# Designing a minibinder for phosphoglycerate mutase

The target is 2,3-bisphosphoglycerate-dependent phosphoglycerate mutase.

Target sequence: MYKLVLIRHGESTWNLENRFTGWTDVDLTDTGVAQAKQAGQLLKAEGYDFDVAYTSVLKRAIRTLWHTLDEMDRTWLPVQKCWQLNERHYGALQGLNKAETAKKFGDEQVLVWRRSYDTPPPALESTDPRSEKTDRRYAGAANQVPLTECLKDTVERVVPFWNEAIAPAIQRGERVVIAAHGNSIRALIKYLDGVSDSDIVNLNIPNGIPLVYELDASLKPLRHYYLGDAEAAAKAAAAVASQGKA

Starting binder: SLYEYLLIMFGSADDDDDDDEIQELKREFREAAAELAKSGPDNKEPRRRFLEAAEKLAKKLFN

The two are predicted to dock like this:
């Protein structure tokens, strides 16, 4: 039995501003940093340790991992930064907030782009200054830089990378942590658990809370769970408060 | 403290991919947290609202 740990990055500045982010390289808020540190504290308290970490090439995921590892006193851990683990690219929506986007395209259309498996947002024009095609971090993969993605497109880059790099590391006995993004983690969960196209778009992944997958020798999921027991803590506290005596 | 723990766990602003119910519950949680931060020590209602908002959000996020 192997354990895989997944962490969705902490709150970013554009989460706070309610903007579509995608491949735009925005940083964590102070709350996002606190979430990343708490993830490391939870992992350390539960006796977790790792041999290698994977993350995207976007700073909000990288810095989430840095703060997590720093709390575990594991800043020396080998880290692989992989563009294949980047968030879903939001095309021409990147930088727009939900209100601006809804005014331009209508609420129903925006929902389709946010929550469908196979319908991408409008693509960036190839000349758009927001395009990442000339960003030096992608120079070795410039012909693979998208102008937009749906979740299906994200799955098509994440799953080969899992099979080529991460799965072999686990099978060699390496303990793996991945710090990444909502849709790149959904893509991996879809593959691991065999989740349907229609079900995966409804999966919620909280920011900064370690998700543990227990895997058999063939890397099939046996079970998964979140650390920290936040649901039980919130439920117990609410029950005490609602008695009217506290 | 439990207050700080829940703020860190649930205090994130809306994400692009959160469903509409999660977005509303996050807004309610942040509003309840702001009300609690403004309240005096003798007013128990903001604390109750904060803890109930945390419970609702937790049920949706982890189910």
């Amino acid at each position: 039995m192997y354990k895989l740990v997944l962490i969705r990055h902490g709150e970013s500045t554009w989460n706070l501003e309610n903007r579509f982010t995608g491949w735009t390289d925005v940083d964590l808020t102070d709350t996002g940093v606190a979430q990343a540190k708490q993830a490391g504290q939870l992992l350390k308290a539960e006796g977790y340790d790792f041999d290698v970490a994977y993350t995207s090439v976007l700073k909000r995921a990288i810095r989430t991992l840095w703060h997590t590892l720093d709390e575990m006193d594991r800043t020396w851990l080998p880290v692989q930064k992989c563009w294949q683990l980047n968030e879903r690219h939001y095309g021409a929506l990147q930088g727009l907030n939900k209100a601006e986007t809804a005014k331009k395209f209508g609420d129903e259309q925006v929902l389709v782009w946010r929550r469908s498996y196979d319908t991408p947002p409008p693509a960036l024009e190839s000349t758009d200054p927001r395009s990442e095609k000339t960003d030096r971090r992608y120079a070795g993969a410039a012909n693979q830089v998208p102008l937009t993605e749906c979740l299906k497109d994200t799955v098509e880059r994440v799953v080969p990378f899992w099979n080529e790099a991460i799965a072999p590391a686990i099978q060699r006995g390496e303990r793996v942590v991945i710090a990444a993004h909502g849709n790149s983690i959904r893509a991996l969960i879809k593959y691991l658990d065999g989740v349907s196209d229609s079900d995966i778009v409804n999966l919620n992944i909280p920011n900064g809370i370690p998700l543990v997958y227990e895997l058999d020798a063939s890397l099939k999921p046996l079970r998964h769970y979140y650390l920290g027991d936040a649901e039980a803590a919130a439920k117990a506290a609410a029950a005490v408060a609602s008695q009217g005596k506290a | 403290s439990l207050y700080e723990y829940l703020l860190i766990m649930f205090g994130s602003a809306d994400d692009d991919d959160d469903d509409d119910e999660i977005q509303e519950l996050k807004r309610e949680f942040r509003e309840a947290a702001a009300e609690l931060a403004k309240s005096g020590p003798d007013n128990k209602e903001p604390r109750r609202r904060f803890l109930e908002a945390a419970e609702k959000l937790a049920k949706k996020l982890f189910n």

Every structure here, and every verdict on whether a mutation helps binding, is computed rather than measured.

## The binder's first and third helices

Problem: What do R48Q and K60Q, in helix 3, do to the starting design?

Solution: They are predicted to be neutral and are not kept. Binder Gln48 and Gln60 hydrogen-bond to target Ser242 and Asn204 respectively, the latter through backbone, without evident benefit.

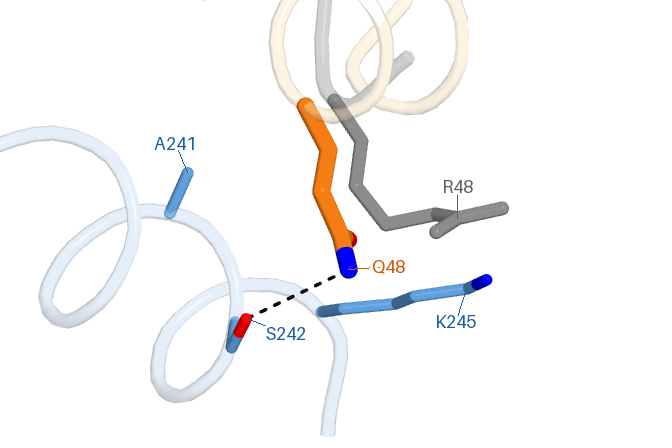
R48Q beside target Ala241, Ser242 and Lys245, with the old side chain gray, the new orange and target residues blue. Throughout, dashed lines are the polar contacts of just the one model drawn; a bond that most other predictions lack is treated as absent in the text.

Problem: How do E55A and F62L, in the same helix, fare?

Solution: This variant is predicted to bind more tightly and becomes the best design so far. Binder Ala55 rests against target Ala234 and Lys235. Leu62 keeps target Tyr226 but gives up phenylalanine's wider contacts, including Ile209. Smaller side chains may fit more comfortably, though neither mutation is isolated.

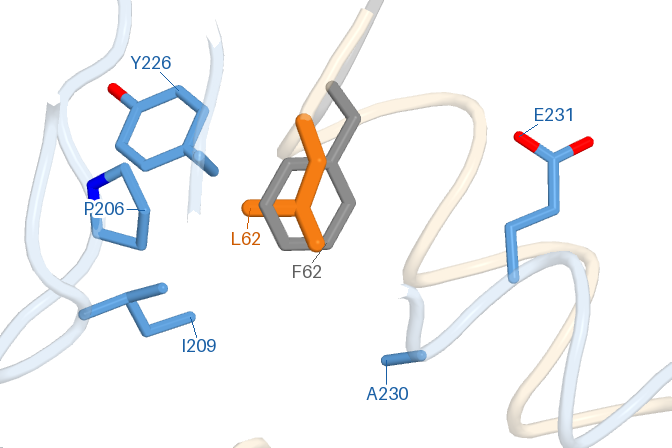
F62L among target Pro206, Ile209 and Tyr226.

Problem: What follows from L6M in helix 1 with L62H?

Solution: The design ranks far worse, and no reliable binding arrangement emerges. Binder Leu6 grazes target Ala230 and Ala234, and Leu62 meets target Tyr226. Polar histidine may suit this nonpolar surface poorly, but methionine could contribute.

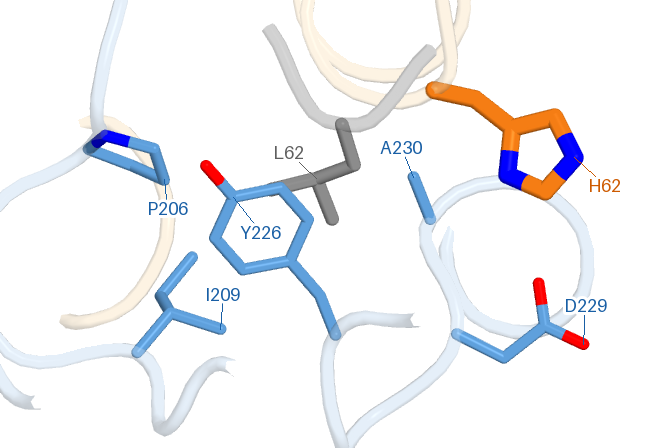
L62H near target Pro206, Ile209 and Tyr226.

Problem: Suppose A55E restores the glutamate, alongside L61M?

Solution: Both together are predicted to be tolerated, leaving the best design so far unchanged. Binder Glu55 still touches target Ala234, and Met61 settles against target Pro206. This hints that F62L drove the earlier gain, unless methionine masks a cost.

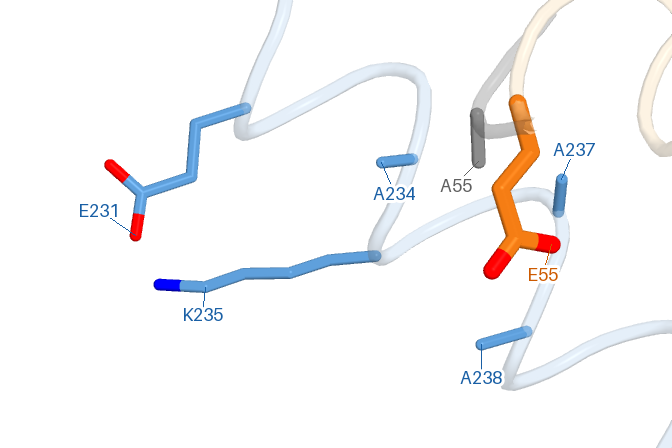
A55E facing target Ala234 and Lys235.

Problem: What about A33I in helix 2 and L51Y in helix 3?

Solution: A much weaker binder is expected. Position 33 makes no lasting target contact. Binder Tyr51 trades target Ala238 for Val240 and Ala241, while binder Tyr5 loses its hydrogen bonds, suggesting that the larger ring displaces the binder.

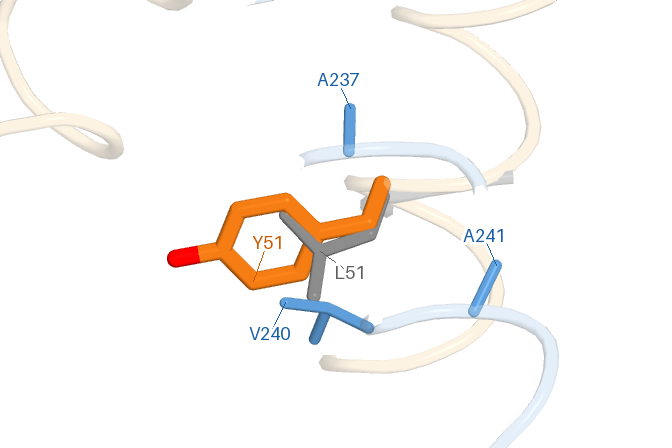
L51Y near target Ala237, Val240 and Ala241, with the old binder overlaid on the new pose.

Problem: How does the interface respond to Y5L and A54I?

Solution: The pair is predicted to be severely damaging. Binder Tyr5 lies against target Gln38, Leu42 and Ala230 and hydrogen-bonds to the Gly228 backbone; leucine, shorter and lacking a hydroxyl, merely brushes Gln38. Binder Ile54 adds little, and its helix 3 neighbours lose packing.

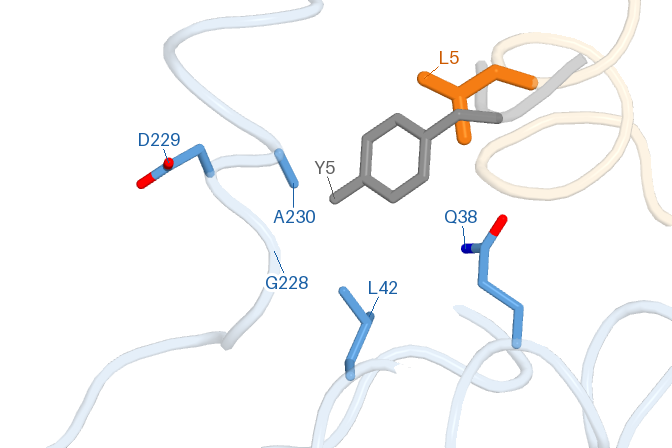
Y5L beside target Gln38, Leu42 and Gly228.

## The acidic loop and surrounding helices

Problem: What happens with D15Y in the loop and I22R in helix 2?

Solution: The variant is predicted to bind more weakly. Binder Tyr15 forfeits aspartate's salt bridge to target Arg8, although binder Asp14 takes it up. Arg22 brings positive charge near target Arg115, so repulsion may contribute.

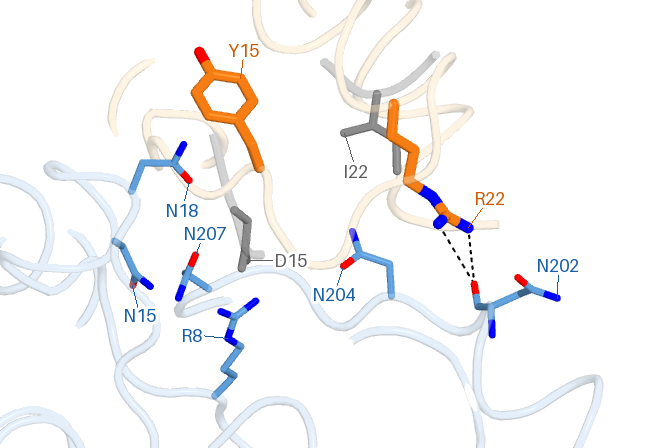
D15Y and I22R with target Arg8, Asn202 and Asn204.

Problem: Where does a trial of L2Y and E4Y, early in helix 1, land?

Solution: It ranks worse. Binder Tyr2 gains packing with target Ala233, but Tyr4 finds no stable partner, and binder Tyr5 loses a backbone hydrogen bond to target Gln38. The rings may disturb how the helix sits.

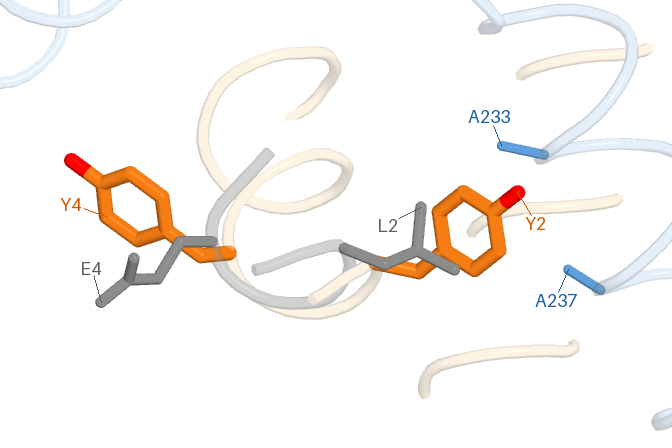
L2Y and E4Y with target Ala233 and Ala237.

Problem: And A13H in the loop, with Q23V in helix 2?

Solution: These mutations are predicted to be advantageous and are carried forward. Binder His13 keeps alanine's backbone hydrogen bond to target Glu11 and its contact with Leu16, then adds a side-chain bond to Glu11. Binder Val23 has no consistent target contact, making histidine the likelier cause.

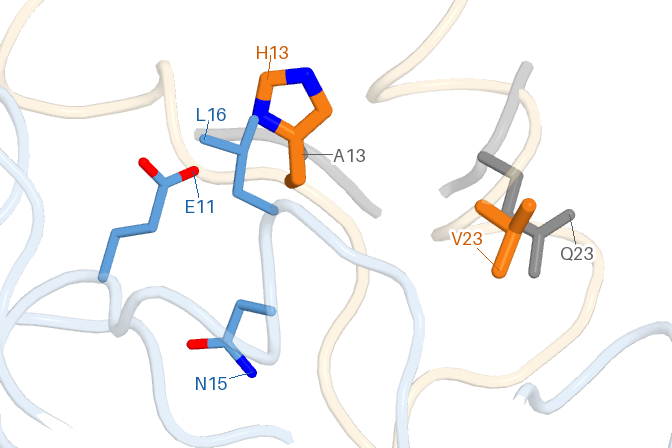
A13H and Q23V with target Glu11, Asn15 and Leu16.

Problem: What do R47G and L62A do in helix 3?

Solution: They are predicted to be deleterious. Binder Ala62 loses leucine's packing against target Pro206 and Tyr226. Position 47 does not engage the target, but glycine could loosen the helix.

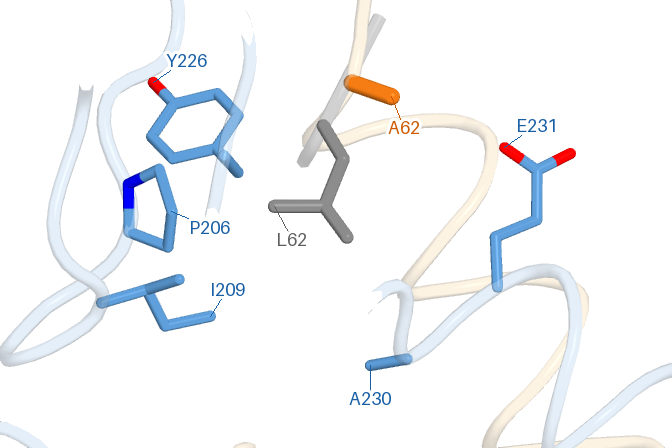
L62A near target Pro206, Tyr226 and Glu231.

Problem: How does D18E in the loop fare with K59E in helix 3?

Solution: The design ranks about the same and is not adopted. Binder Glu18 preserves the backbone hydrogen bond to target Arg114. Glu59 approaches the like charge of target Glu231 but also meets Lys235, which may compensate.

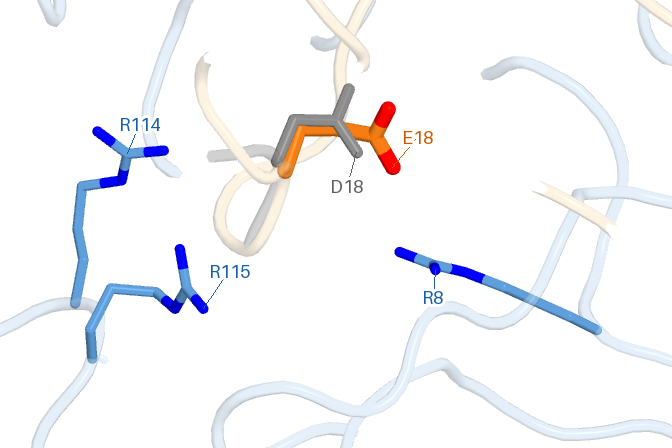
D18E near target Arg8, Arg114 and Arg115.

Problem: What comes of F10E, late in helix 1, with D18I?

Solution: The variant is predicted to bind far more weakly and cannot be placed confidently on the target. Glutamate puts charge where binder Phe10 covers target Ala230. Isoleucine removes a loop charge near target Arg114. Either could be responsible.

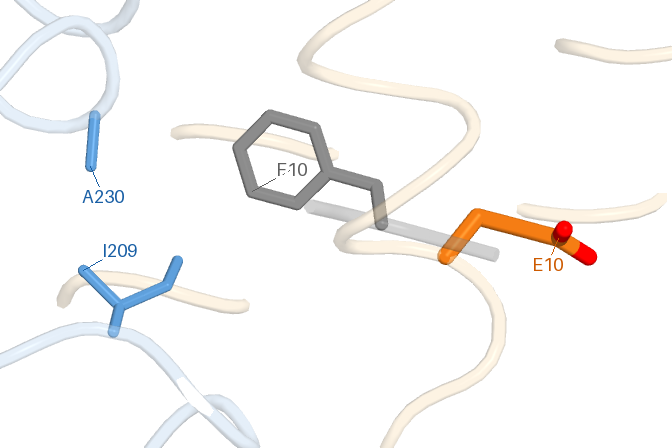
F10E beside target Ile209 and Ala230.

Problem: Suppose the loop takes S12R and H13Y?

Solution: It ranks far worse. Binder Ser12's hydrogen bonds to target Gln35 and Asn207 disappear, as does binder His13's side-chain bond to target Glu11. Tyrosine adds packing, which apparently cannot replace those polar links.

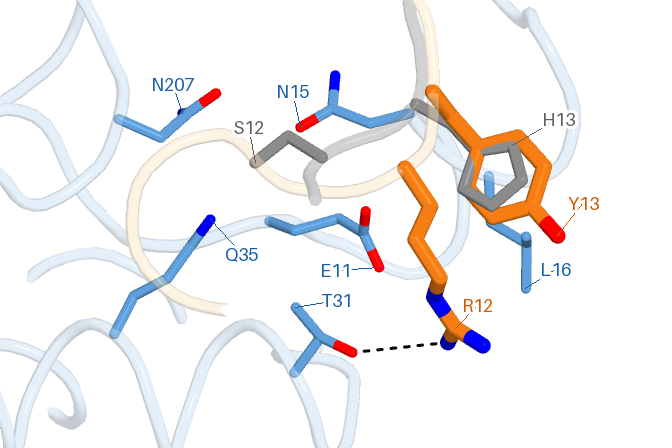
S12R and H13Y among target Glu11, Leu16, Gln35 and Asn207.

Problem: What if L2Y and I22R are combined?

Solution: This is expected to be a weaker binder. Binder Tyr2 only skims target Ala233, and helix 1 loses packing on target Ala230 and Ala234. Binder Arg22 hydrogen-bonds to target Asn204 but again approaches a positive charge, now target Arg186.

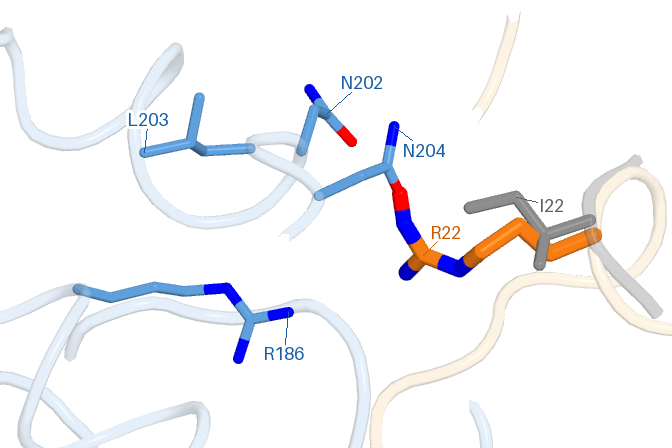
I22R near target Arg186 and Asn204.

Problem: How do D14P and D15S affect the loop?

Solution: They are predicted to be beneficial and join the best design so far. Binder Ser15 replaces the salt bridge to target Arg8 with a hydrogen bond and retains bonds to target Asn207 and Lys98. Pro14, like aspartate, hardly meets the target. The contacts do not explain the gain; a stiffer loop or less crowded negative charge might.

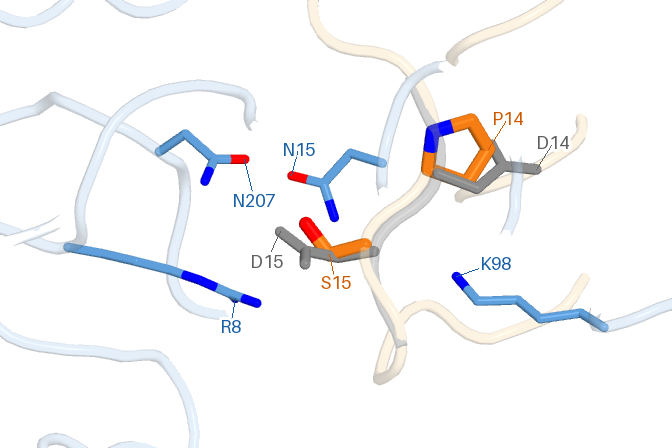
D14P and D15S with target Arg8, Lys98 and Asn207.

Problem: What is the effect of S12H and D16W, also in the loop?

Solution: They are predicted to be strongly deleterious. Binder His12 still bonds to target Gln35. Trp16 retains packing with target Phe20 and Tyr90 but loses aspartate's salt bridge to Lys98 and hydrogen bonds to Thr21 and Arg114. This pocket seems to prefer a small acid, though histidine may share the blame.

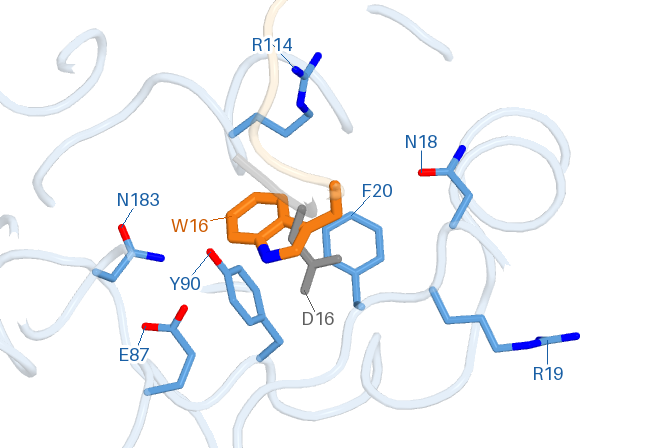
D16W among target Phe20, Tyr90 and Arg114.

Problem: Where do D18V in the loop and R48H in helix 3 leave the design?

Solution: It ranks worse. Binder Val18 keeps the backbone bond to target Arg114, and His48 still touches target Ala241. Binder Asp16, however, loses its salt bridge to target Lys98, suggesting an indirect cost.

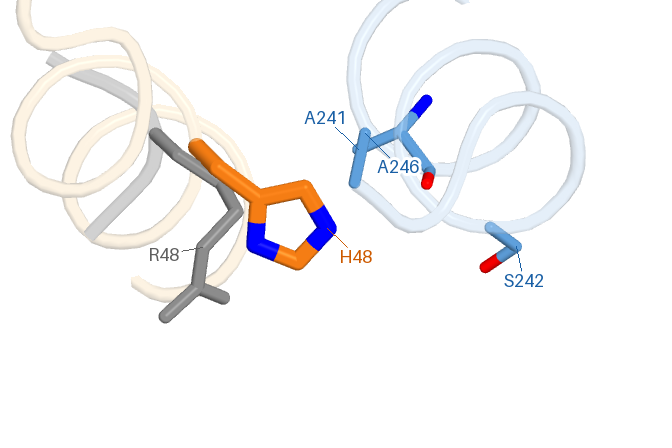
R48H near target Ala241 and Ser242.

## The whole interface

The best design overall carries A13H, D14P, D15S, Q23V, E55A and F62L. It ranks far better than the start, with a confidently predicted interface.

Final binder: SLYEYLLIMFGSHPSDDDDDEIVELKREFREAAAELAKSGPDNKEPRRRFLEAAAKLAKKLLN

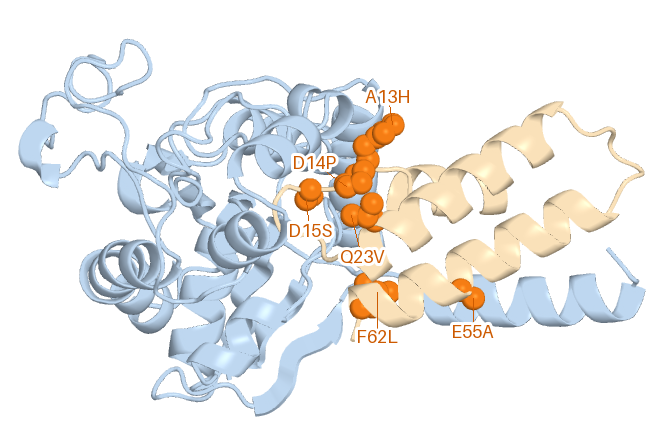
The final complex, with the target pale blue, the binder pale orange and side chains that differ from the start as orange spheres.

The predictions favor a polar loop flanked by closely fitting helices, although paired mutations leave individual preferences uncertain. In the binder's loop, they favor small hydrogen-bonding serines at 12 and 15, proline at 14, and histidine at 13 facing target Glu11. Binder Asp16 pairs with target Lys98, and the untested Asp17 with target Arg8 and Arg186. Either acid appears acceptable at 18.

On the helices, they favor binder Tyr5 against target Gln38 and Leu42, binder Leu6, Phe10 and Leu51 along the target's alanine-rich helix, and binder Leu62 on target Tyr226. They weigh against bulky replacements at binder positions 12, 16 and 51, charge at 10, alanine or histidine at 62, and arginine at 22, beside the target's own arginines.